# Substitutions in an antibody Fv modelled against chemocyanin

The target is chemocyanin from Lilium longiflorum.

Target sequence: VVYTVGDGGGWTFGTSGWPAGKTFRAGDVLVFKYNPAVHNVVSVPAGGYKSCTASPGSRVFKSGDDRITLSRGTNYFICSVPGHCQGGLKIAVTAA

Starting Fv: VH: QVQLVQSGAEVKKPGASVKVSCKASGYTFTIYLINWVRQATGQGLEWMGWIFPGDGLTGYAQKFQGRVTMTRNTSISTAYMELSSLRSEDTAVYYCARTRGPSSPTGFLYWGQGTTVTVSS VL: QSVLTQPPSVSAAPGQKVTISCSGSSSIIGGFRVSWYQQLPGTAPKLLIYDNNKRPSGIPDRFSGSKSGTSATLGITGLQTGDEADYYCGTRNGAYDIKIVFGGGTKLTVL

Modelled complex:
């Protein structure tokens, strides 16, 4: 299944509530749509999600239309622009 | 006990500028959007824009683009809205409002008391 | 002329039920969550409903919200004279930037 993160609203402030009520499986694809001049997408481990930090060498997506396949387990994504993750630009998605 | 306290009423002449302040307390100022909404007498609510105080990123309504500037001072937890080139139709009550939570970009749970701006010749 | 359309006024007797509609397009009402606000005379708006149908703490359950297709509805049961106010729907507009839009407002009179 392909999901557009945030639905019609895209990847922006306050998107952290988007996964609620959805069922995800490994191999599902998340599409992140956003203005790449002001946001990015970083896949992070659980610790980076909690602390809103991306370790050096983290894979950074910034095309504005990123397609990321879910792995089994909890997948964490943040915007690493300073302050944005704390403003709700983060999601945690658990895939079966 | 979230509070938004706005500056006092202003009387301005056409062509002038006004800067309204909104002092926040009771929460982490830098992680919630502050929206500005105005209401002319007997009229509906009109959204003007938002600011993210964490880095100062803004989004303005098209109608006000070029005339509005939203800023903040994080050391005193205060947001500002400045409207330039005032006209009589800018006479209104101006509100700041905060979203319900950082996981929701809409739903304004907290409102300032309003600041009346009167533009008269 | 708001992109969200509300009736200009509604009225009902104390104890009765009233509904207030908010109509938009599939790209706003259909795609985004709706909030409702009450504005008593001389006061700032007060959030009654968020996320289509949820009530903040302190809002009695006689206030309800729903959304279907391109229309949202605020329901008020057990009307009281203190419910006389202006009511606004609000939502976001715009895909990647947050843009907020309000309906034109509905004046509720309790006869």
């Amino acid at each position: 299944v392909v999901y557009t993160v945030g639905d019609g609203g895209g990847w922006t402030f306050g998107t952290s509530g988007w996964p609620a009520g959805k069922t995800f499986r490994a191999g599902d694809v998340l599409v992140f749509k956003y203005n790449p001049a002001v946001h990015n997408v970083v896949s992070v481990p659980a610790g980076g999600y909690k602390s809103c930090t991306a370790s050096p060498g983290s894979r950074v997506f910034k095309s504005g239309d990123d397609r990321i396949t879910l792995s089994r387990g909890t997948n964490y994504f943040i915007c690493s622009v300073p302050g944005h993750c704390q403003g709700g630009l983060k999601i945690a998605v658990t895939a079966a | 006990q979230v509070q938004l306290v706005q500056s006092g009423a202003e009387v301005k002449k056409p062509g002038a500028s006004v800067k309204v302040s909104c002092k926040a307390s009771g929460y982490t100022f830098t992680i919630y959007l502050i929206n500005w909404v105005r209401q002319a007498t007997g009229q509906g609510l009109e959204w003007m824009g938002w600011i993210f105080p964490g880095d100062g990123l803004t989004g303005y309504a098209q109608k006000f683009q070029g005339r509005v500037t939203m800023t903040r001072n994080t050391s005193i937890s205060t947001a500002y809205m400045e409207l330039s080139s005032l006209r009589s139709e800018d006479t209104a009550v101006y509100y700041c409002a905060r979203t319900r939570g950082p996981s929701s970009p809409t739903g304004f749970l907290y409102w300032g008391q309003g600041t009346t701006v009167t533009v008269s010749s | 002329q708001s992109v969200l359309t509300q009736p200009p006024s509604v009225s009902a007797a104390p104890g009765q039920k009233v509904t207030i509609s908010c109509s938009g397009s599939s790209s706003i009402i259909g795609g985004f969550r709706v909030s409702w606000y009450q504005q008593l005379p001389g006061t700032a708006p007060k959030l009654l409903i968020y996320d289509n149908n949820k009530r903040p703490s302190g809002i009695p359950d006689r206030f309800s919200g729903s959304k279907s297709g391109t229309s949202a509805t605020l329901g008020i049961t057990g009307l009281q004279t203190g419910d006389e106010a202006d009511y606004y729907c609000g939502t976001r507009n715009g895909a990647y930037d947050i843009k907020i839009v309000f309906g034109g407002g509905t004046k509720l009179t309790v006869l």

All structures and binding outcomes here come from computation, not measurement.

## R to L at position H:100

H:R100, in CDR-H3, has no steady contact with the target. (H: and L: mark the binder's heavy and light chains, each numbered sequentially; target residues have no prefix.) Leucine is expected to leave the complex about as stable as before. It also makes no steady contact, and a new hydrogen bond from L:R33 to the G17 backbone brings no evident benefit. The starting Fv remains the parent, the design that each variant modifies until one improves on it.

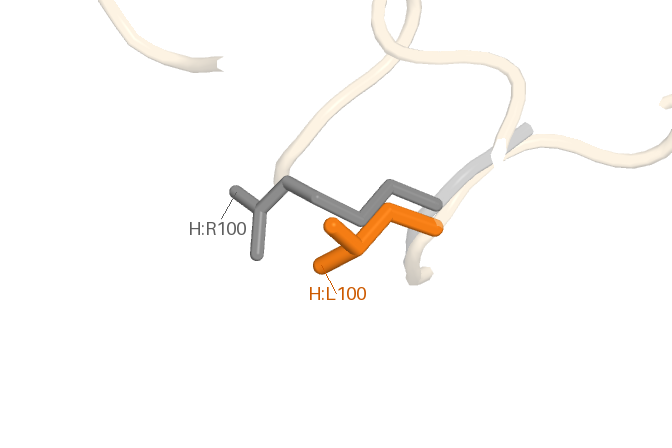
R to L at H:100, with the old side chain gray and the new orange; target residues, blue in close-ups, are too distant to appear here. The close-ups each come from a single predicted structure, whose polar contacts are dashed; the description keeps to bonds found in a majority of the models.

## R to V at position L:92

L:R92, in CDR-L3, lies against G9 and hydrogen-bonds to its backbone. Predicted binding under this substitution is impaired, so arginine stays. Valine is probably too short to reach this glycine-rich loop. H:I31 also loses Q86, and new backbone hydrogen bonds from L:A95 to G8 and G9 do not compensate.

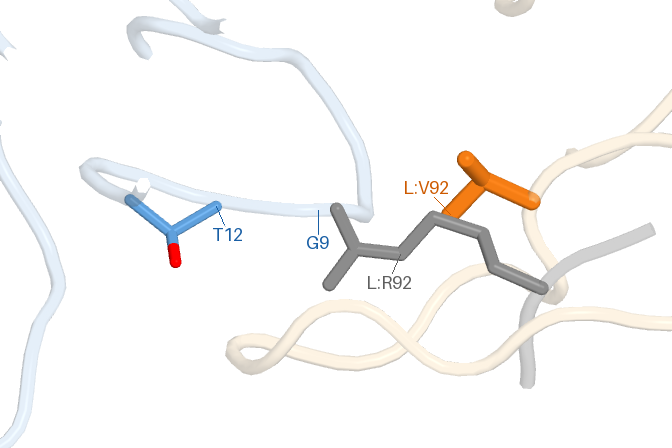
R to V at L:92, with target G9 and T12.

## D to N at position H:55

H:D55, in CDR-H2, hydrogen-bonds to H84. According to the prediction, asparagine makes the binder far worse at holding the target, and it is discarded. The variant cannot be placed reliably, so its contacts are unknown. Since the two side chains are similar in size, aspartate's charge or its hydrogen-bond acceptors may be what matters.

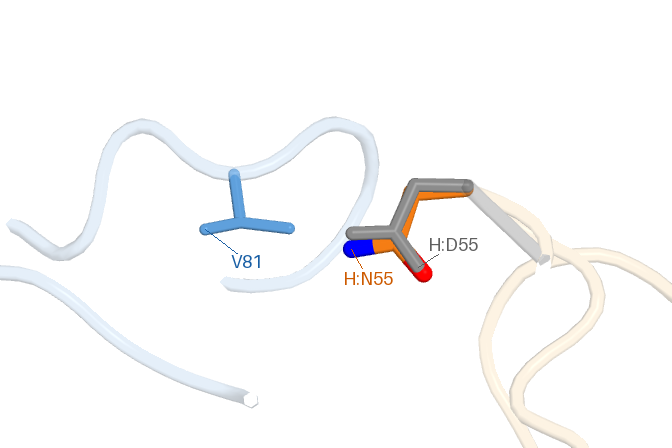
D to N at H:55, with target V81 and the parent overlaid on the variant's pose.

## I to S at position H:31

H:I31, in CDR-H1, rests against the helical residue Q86. With serine, the computed affinity falls, and isoleucine is retained. Serine still touches Q86, and contacts with S16 and G17 appear elsewhere, so the contacts do not explain the loss. Serine may simply offer too little surface.

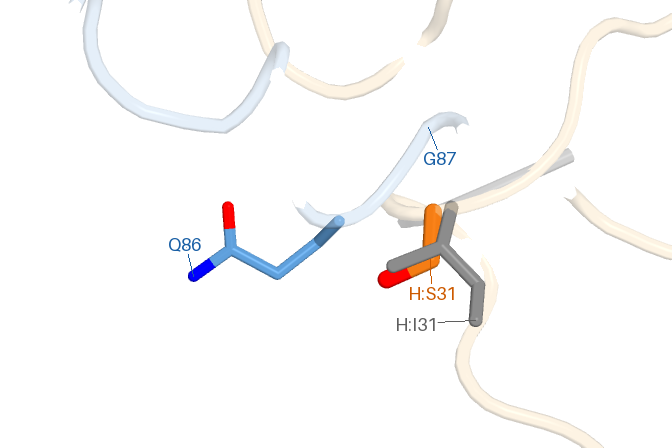
I to S at H:31, with target Q86 and G87.

## P to L at position H:102

H:P102, in CDR-H3, only grazes G14, Q86, G87 and G88. Leucine is expected to strengthen the complex, and this variant becomes the parent. H:L102 settles against G87, and its backbone hydrogen-bonds to S16. Glycine leaves its main chain exposed, and a longer side chain on a freer backbone plausibly covers that surface better.

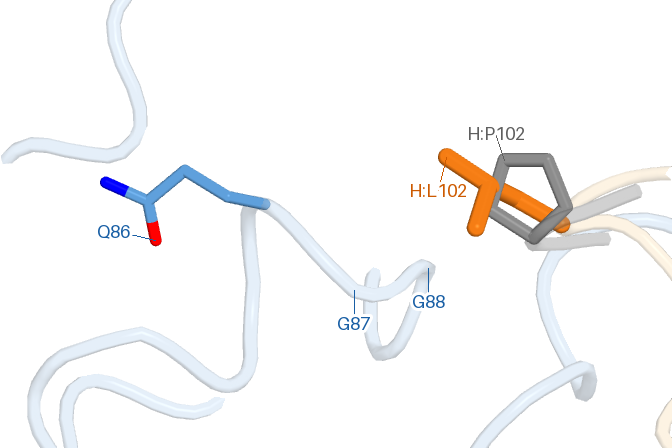
P to L at H:102, with target Q86, G87 and G88.

## R to W at position L:92

L:R92 holds G9 through packing and a hydrogen bond. Modelled binding with tryptophan is preserved, and the parent stands. The indole touches G9 and T12 without that bond, while H:P105 loses G14. A large side chain that reaches the loop can apparently stand in for arginine.

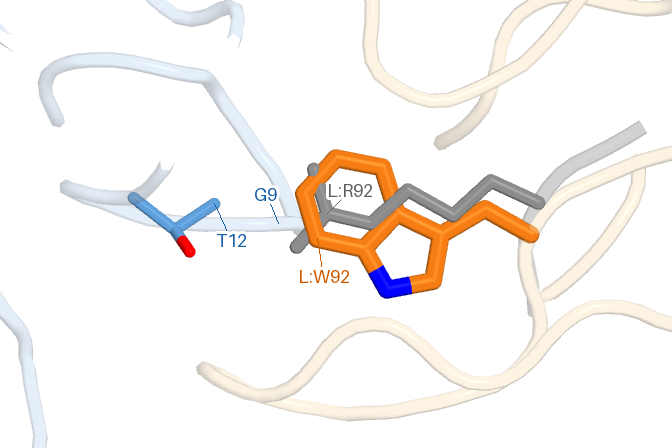
R to W at L:92, with target G9 and T12.

## I to L at position H:31

H:I31, which contacts Q86, is exchanged for its isomer. According to the prediction, the binder is no better or worse at holding the target, so isoleucine stays. Leucine touches Q86 and G87, while the H:L102 bond to S16 disappears. Similar bulk seems to serve similarly.

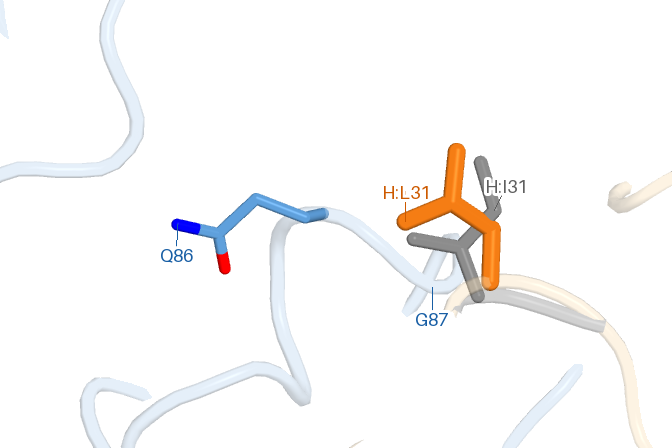
I to L at H:31, with target Q86 and G87.

## P to V at position H:105

H:P105, in CDR-H3, sits against G14. With valine, the predicted affinity rises, and the substitution joins H:L102 in the parent. Valine meets F13 instead, whose aromatic ring is probably a better hydrophobic partner. The gain comes despite loss of the H:L102 bond to S16, suggesting that this bond is dispensable.

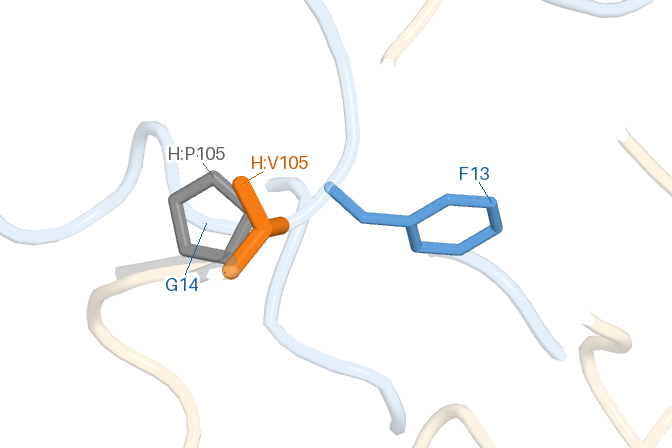
P to V at H:105, with target F13 and G14.

## L to P at position H:102

This variant restores proline where H:L102 covers G87. The reversion is expected to weaken the complex, and leucine is kept. Proline also touches G87, so contacts alone do not explain the difference; its rigid ring may constrain CDR-H3 unfavorably. Leucine is thus preferred with either proline or valine at H:105.

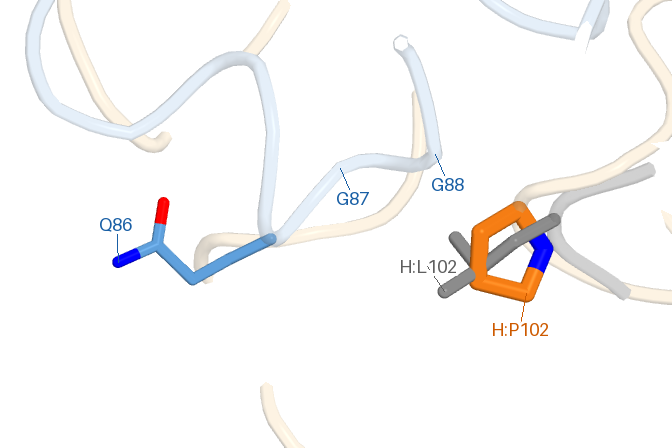
L to P at H:102, with target Q86, G87 and G88.

## G to N at position L:94

L:G94, in CDR-L3, lightly brushes G8 and G9. Predicted binding with asparagine is preserved, leaving the parent unchanged. Asparagine is just as peripheral. L:R92 loses G9, but new hydrogen bonds from L:R33 to G17 and from L:A95 to G8 may offset that.

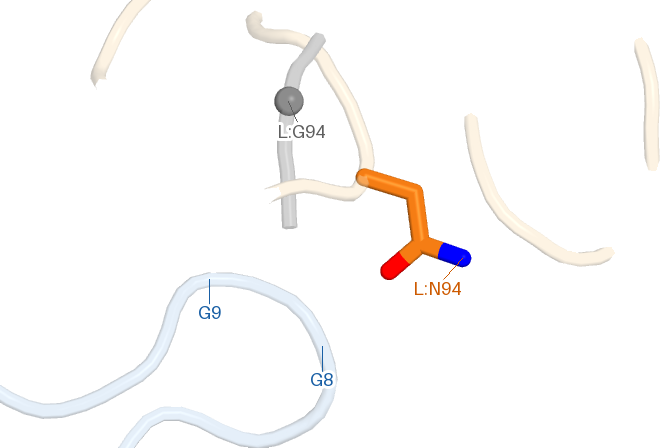
G to N at L:94, with target G8 and G9 and the parent overlaid on the variant's pose.

## I to Q at position H:31

A polar amide replaces the hydrocarbon of H:I31 beside Q86. According to the prediction, the binder holds the target about equally well, and the parent stands. Glutamine keeps the Q86 contact, which apparently does not require a hydrophobic residue. Elsewhere, L:R92 releases G9 while L:Y96 meets G9 and G10.

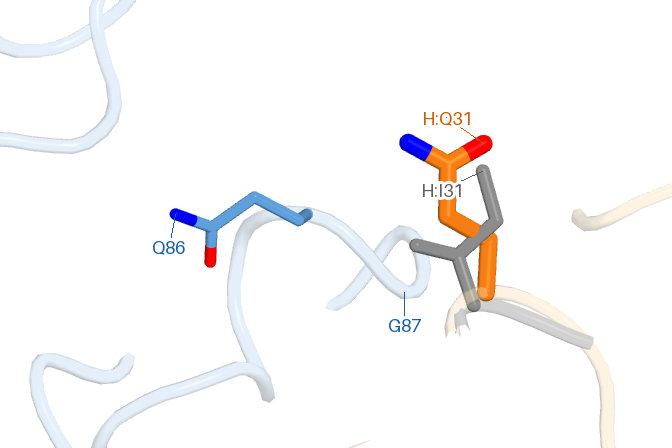
I to Q at H:31, with target Q86 and G87.

## R to A at position L:92

The side chain of L:R92, which reaches G9, is cut to a methyl group. With alanine, the computed affinity falls, so arginine remains. Alanine has no steady contact, and hydrogen bonds gained elsewhere to G8, G14 and S16 do not make up for it. As with valine, insufficient reach is the likely cause.

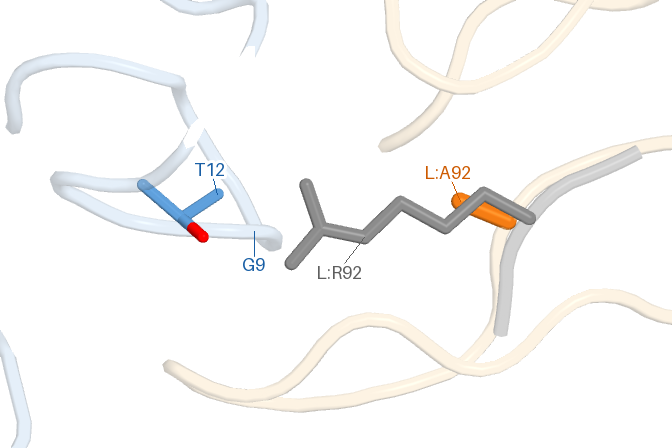
R to A at L:92, with target G9 and T12.

## I to T at position H:31

H:I31, against Q86, gives way to a smaller residue that is also beta-branched. Threonine is expected to leave the complex essentially unchanged in strength, and it is not adopted. It still touches Q86. Its extra methyl group relative to serine may supply enough surface, although serine was tried in a different parent.

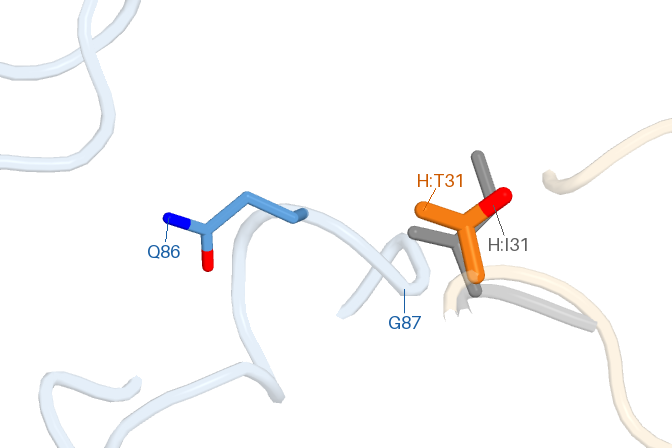
I to T at H:31, with target Q86 and G87.

## I to H at position H:31

An imidazole ring takes the place of the H:I31 side chain next to Q86. Modelled binding is preserved, and the parent keeps isoleucine. Histidine maintains the contact, suggesting that shape matters little here. Added contacts between L:Y96 and G8, G9 and G10 yield no clear gain.

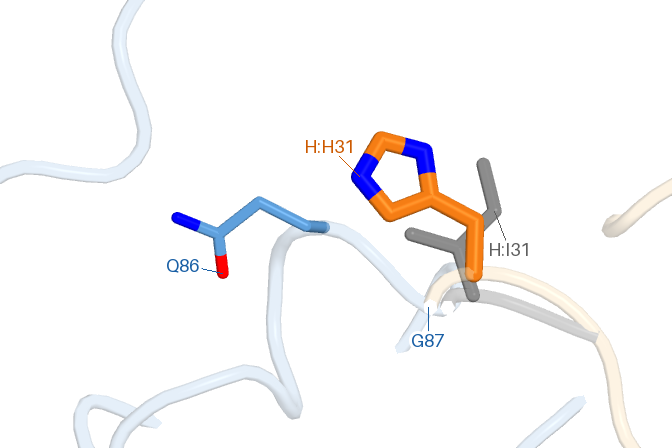
I to H at H:31, with target Q86 and G87.

## T to I at position H:99

H:T99, in CDR-H3, has no lasting contact with the target. According to the prediction, isoleucine makes the binder neither better nor worse at holding it, so threonine stays. Isoleucine likewise finds no partner. Hydrogen bonds gained elsewhere to S16 and G17 may balance the loss of the L:R92 contact with G9.

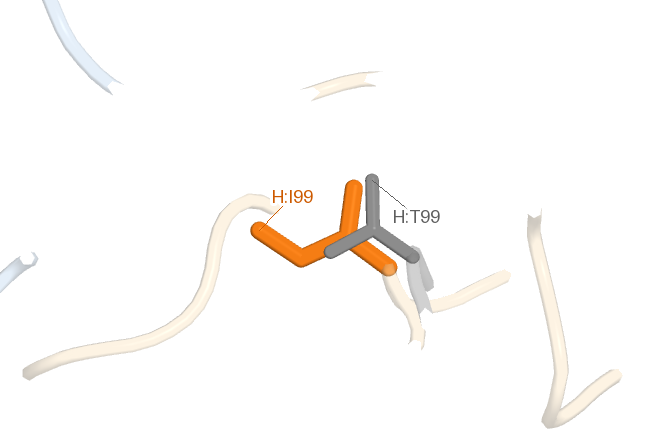
T to I at H:99, with no target residue near enough to draw.

## V to F at position H:105

H:V105 leans against F13. With phenylalanine, the predicted affinity falls sharply, and valine is retained. The new ring touches both F13 and G14, but L:I98 loses T12. The space probably suits only a compact side chain, with extra bulk disturbing the neighboring light-chain fit.

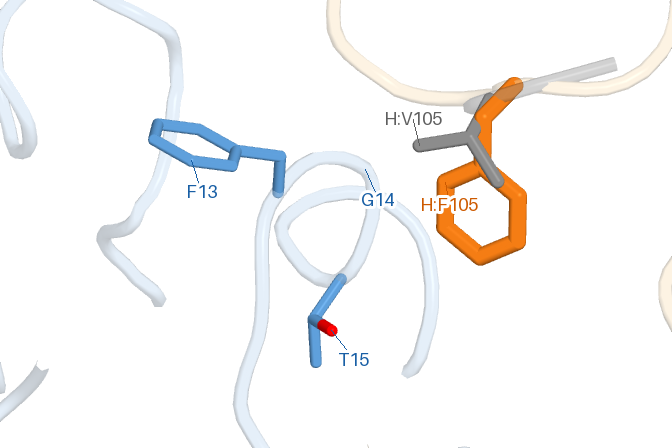
V to F at H:105, with target F13, G14 and T15.

## Y to L at position L:96

In the current parent, L:Y96 of CDR-L3 only skims G9 and T12. Leucine is expected to leave the complex about as strong, and it is not carried forward. It lies against K33 and Y34, while L:R92 loses its hydrogen bond to G9. The tyrosine ring appears not to be essential.

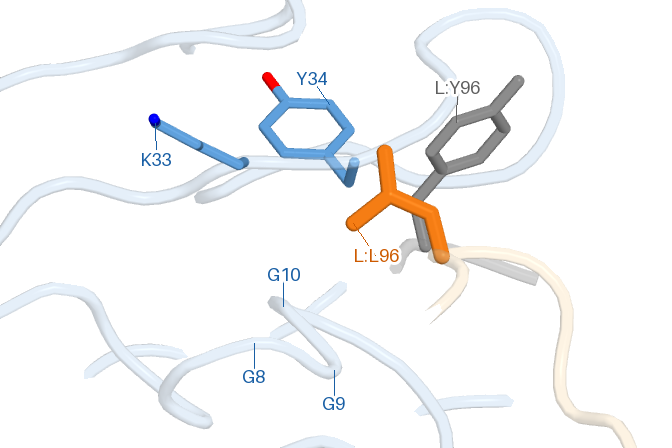
Y to L at L:96, with target G8, G9, G10, K33 and Y34.

## L to Q at position H:102

H:L102 rests on G87. Predicted binding with glutamine is slightly improved, and this variant becomes the parent. Glutamine covers G87 and G88 and hydrogen-bonds to the Q86 backbone. It probably keeps leucine's reach while adding an amide suited to exposed main chain.

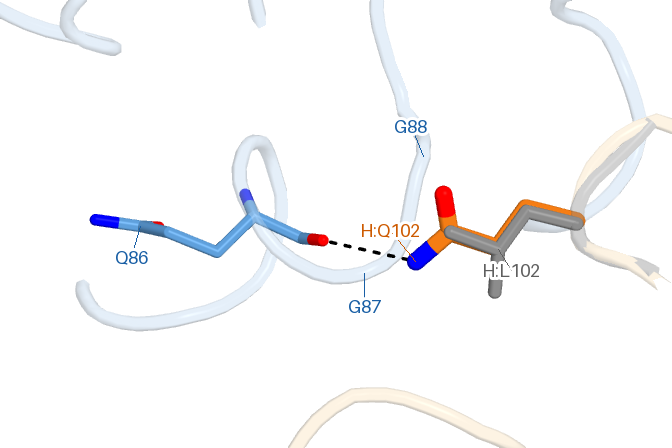
L to Q at H:102, with target Q86, G87 and G88.

## The resulting design

The best design carries P to Q at position H:102 and P to V at position H:105. It is predicted to bind far better than the starting Fv, and its interface is modelled with confidence.

Final Fv: VH: QVQLVQSGAEVKKPGASVKVSCKASGYTFTIYLINWVRQATGQGLEWMGWIFPGDGLTGYAQKFQGRVTMTRNTSISTAYMELSSLRSEDTAVYYCARTRGQSSVTGFLYWGQGTTVTVSS VL: QSVLTQPPSVSAAPGQKVTISCSGSSSIIGGFRVSWYQQLPGTAPKLLIYDNNKRPSGIPDRFSGSKSGTSATLGITGLQTGDEADYYCGTRNGAYDIKIVFGGGTKLTVL

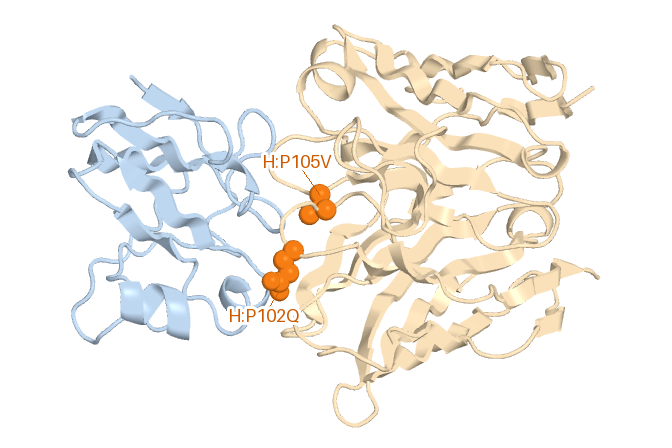
The final complex, with the target pale blue, the binder pale orange and the substituted side chains H:Q102 and H:V105 as orange spheres.

## What chemocyanin asks of a binder

The predictions favor hydrophobic side chains around F13, supplied by H:L33, H:F52, H:V105 and L:I98. Of these, only H:105 was varied, and there compact valine does better than proline and far better than phenylalanine.

Along the stretch from H84 to G88, they favor aspartate at H:55 to bond with H84, and a flexible residue at H:102 to cover G87, with a slight edge for an amide that bonds to the Q86 backbone. Across the interface, L:92 is best filled by a side chain long enough to reach G9, such as arginine or tryptophan.

H:31 accepts varied polar and nonpolar residues, and the single substitutions tried at H:99, H:100, L:94 and L:96 make little difference. The predictions disfavor serine at H:31, short side chains at L:92, proline at H:102 or H:105 and, most strongly, asparagine at H:55 and phenylalanine at H:105.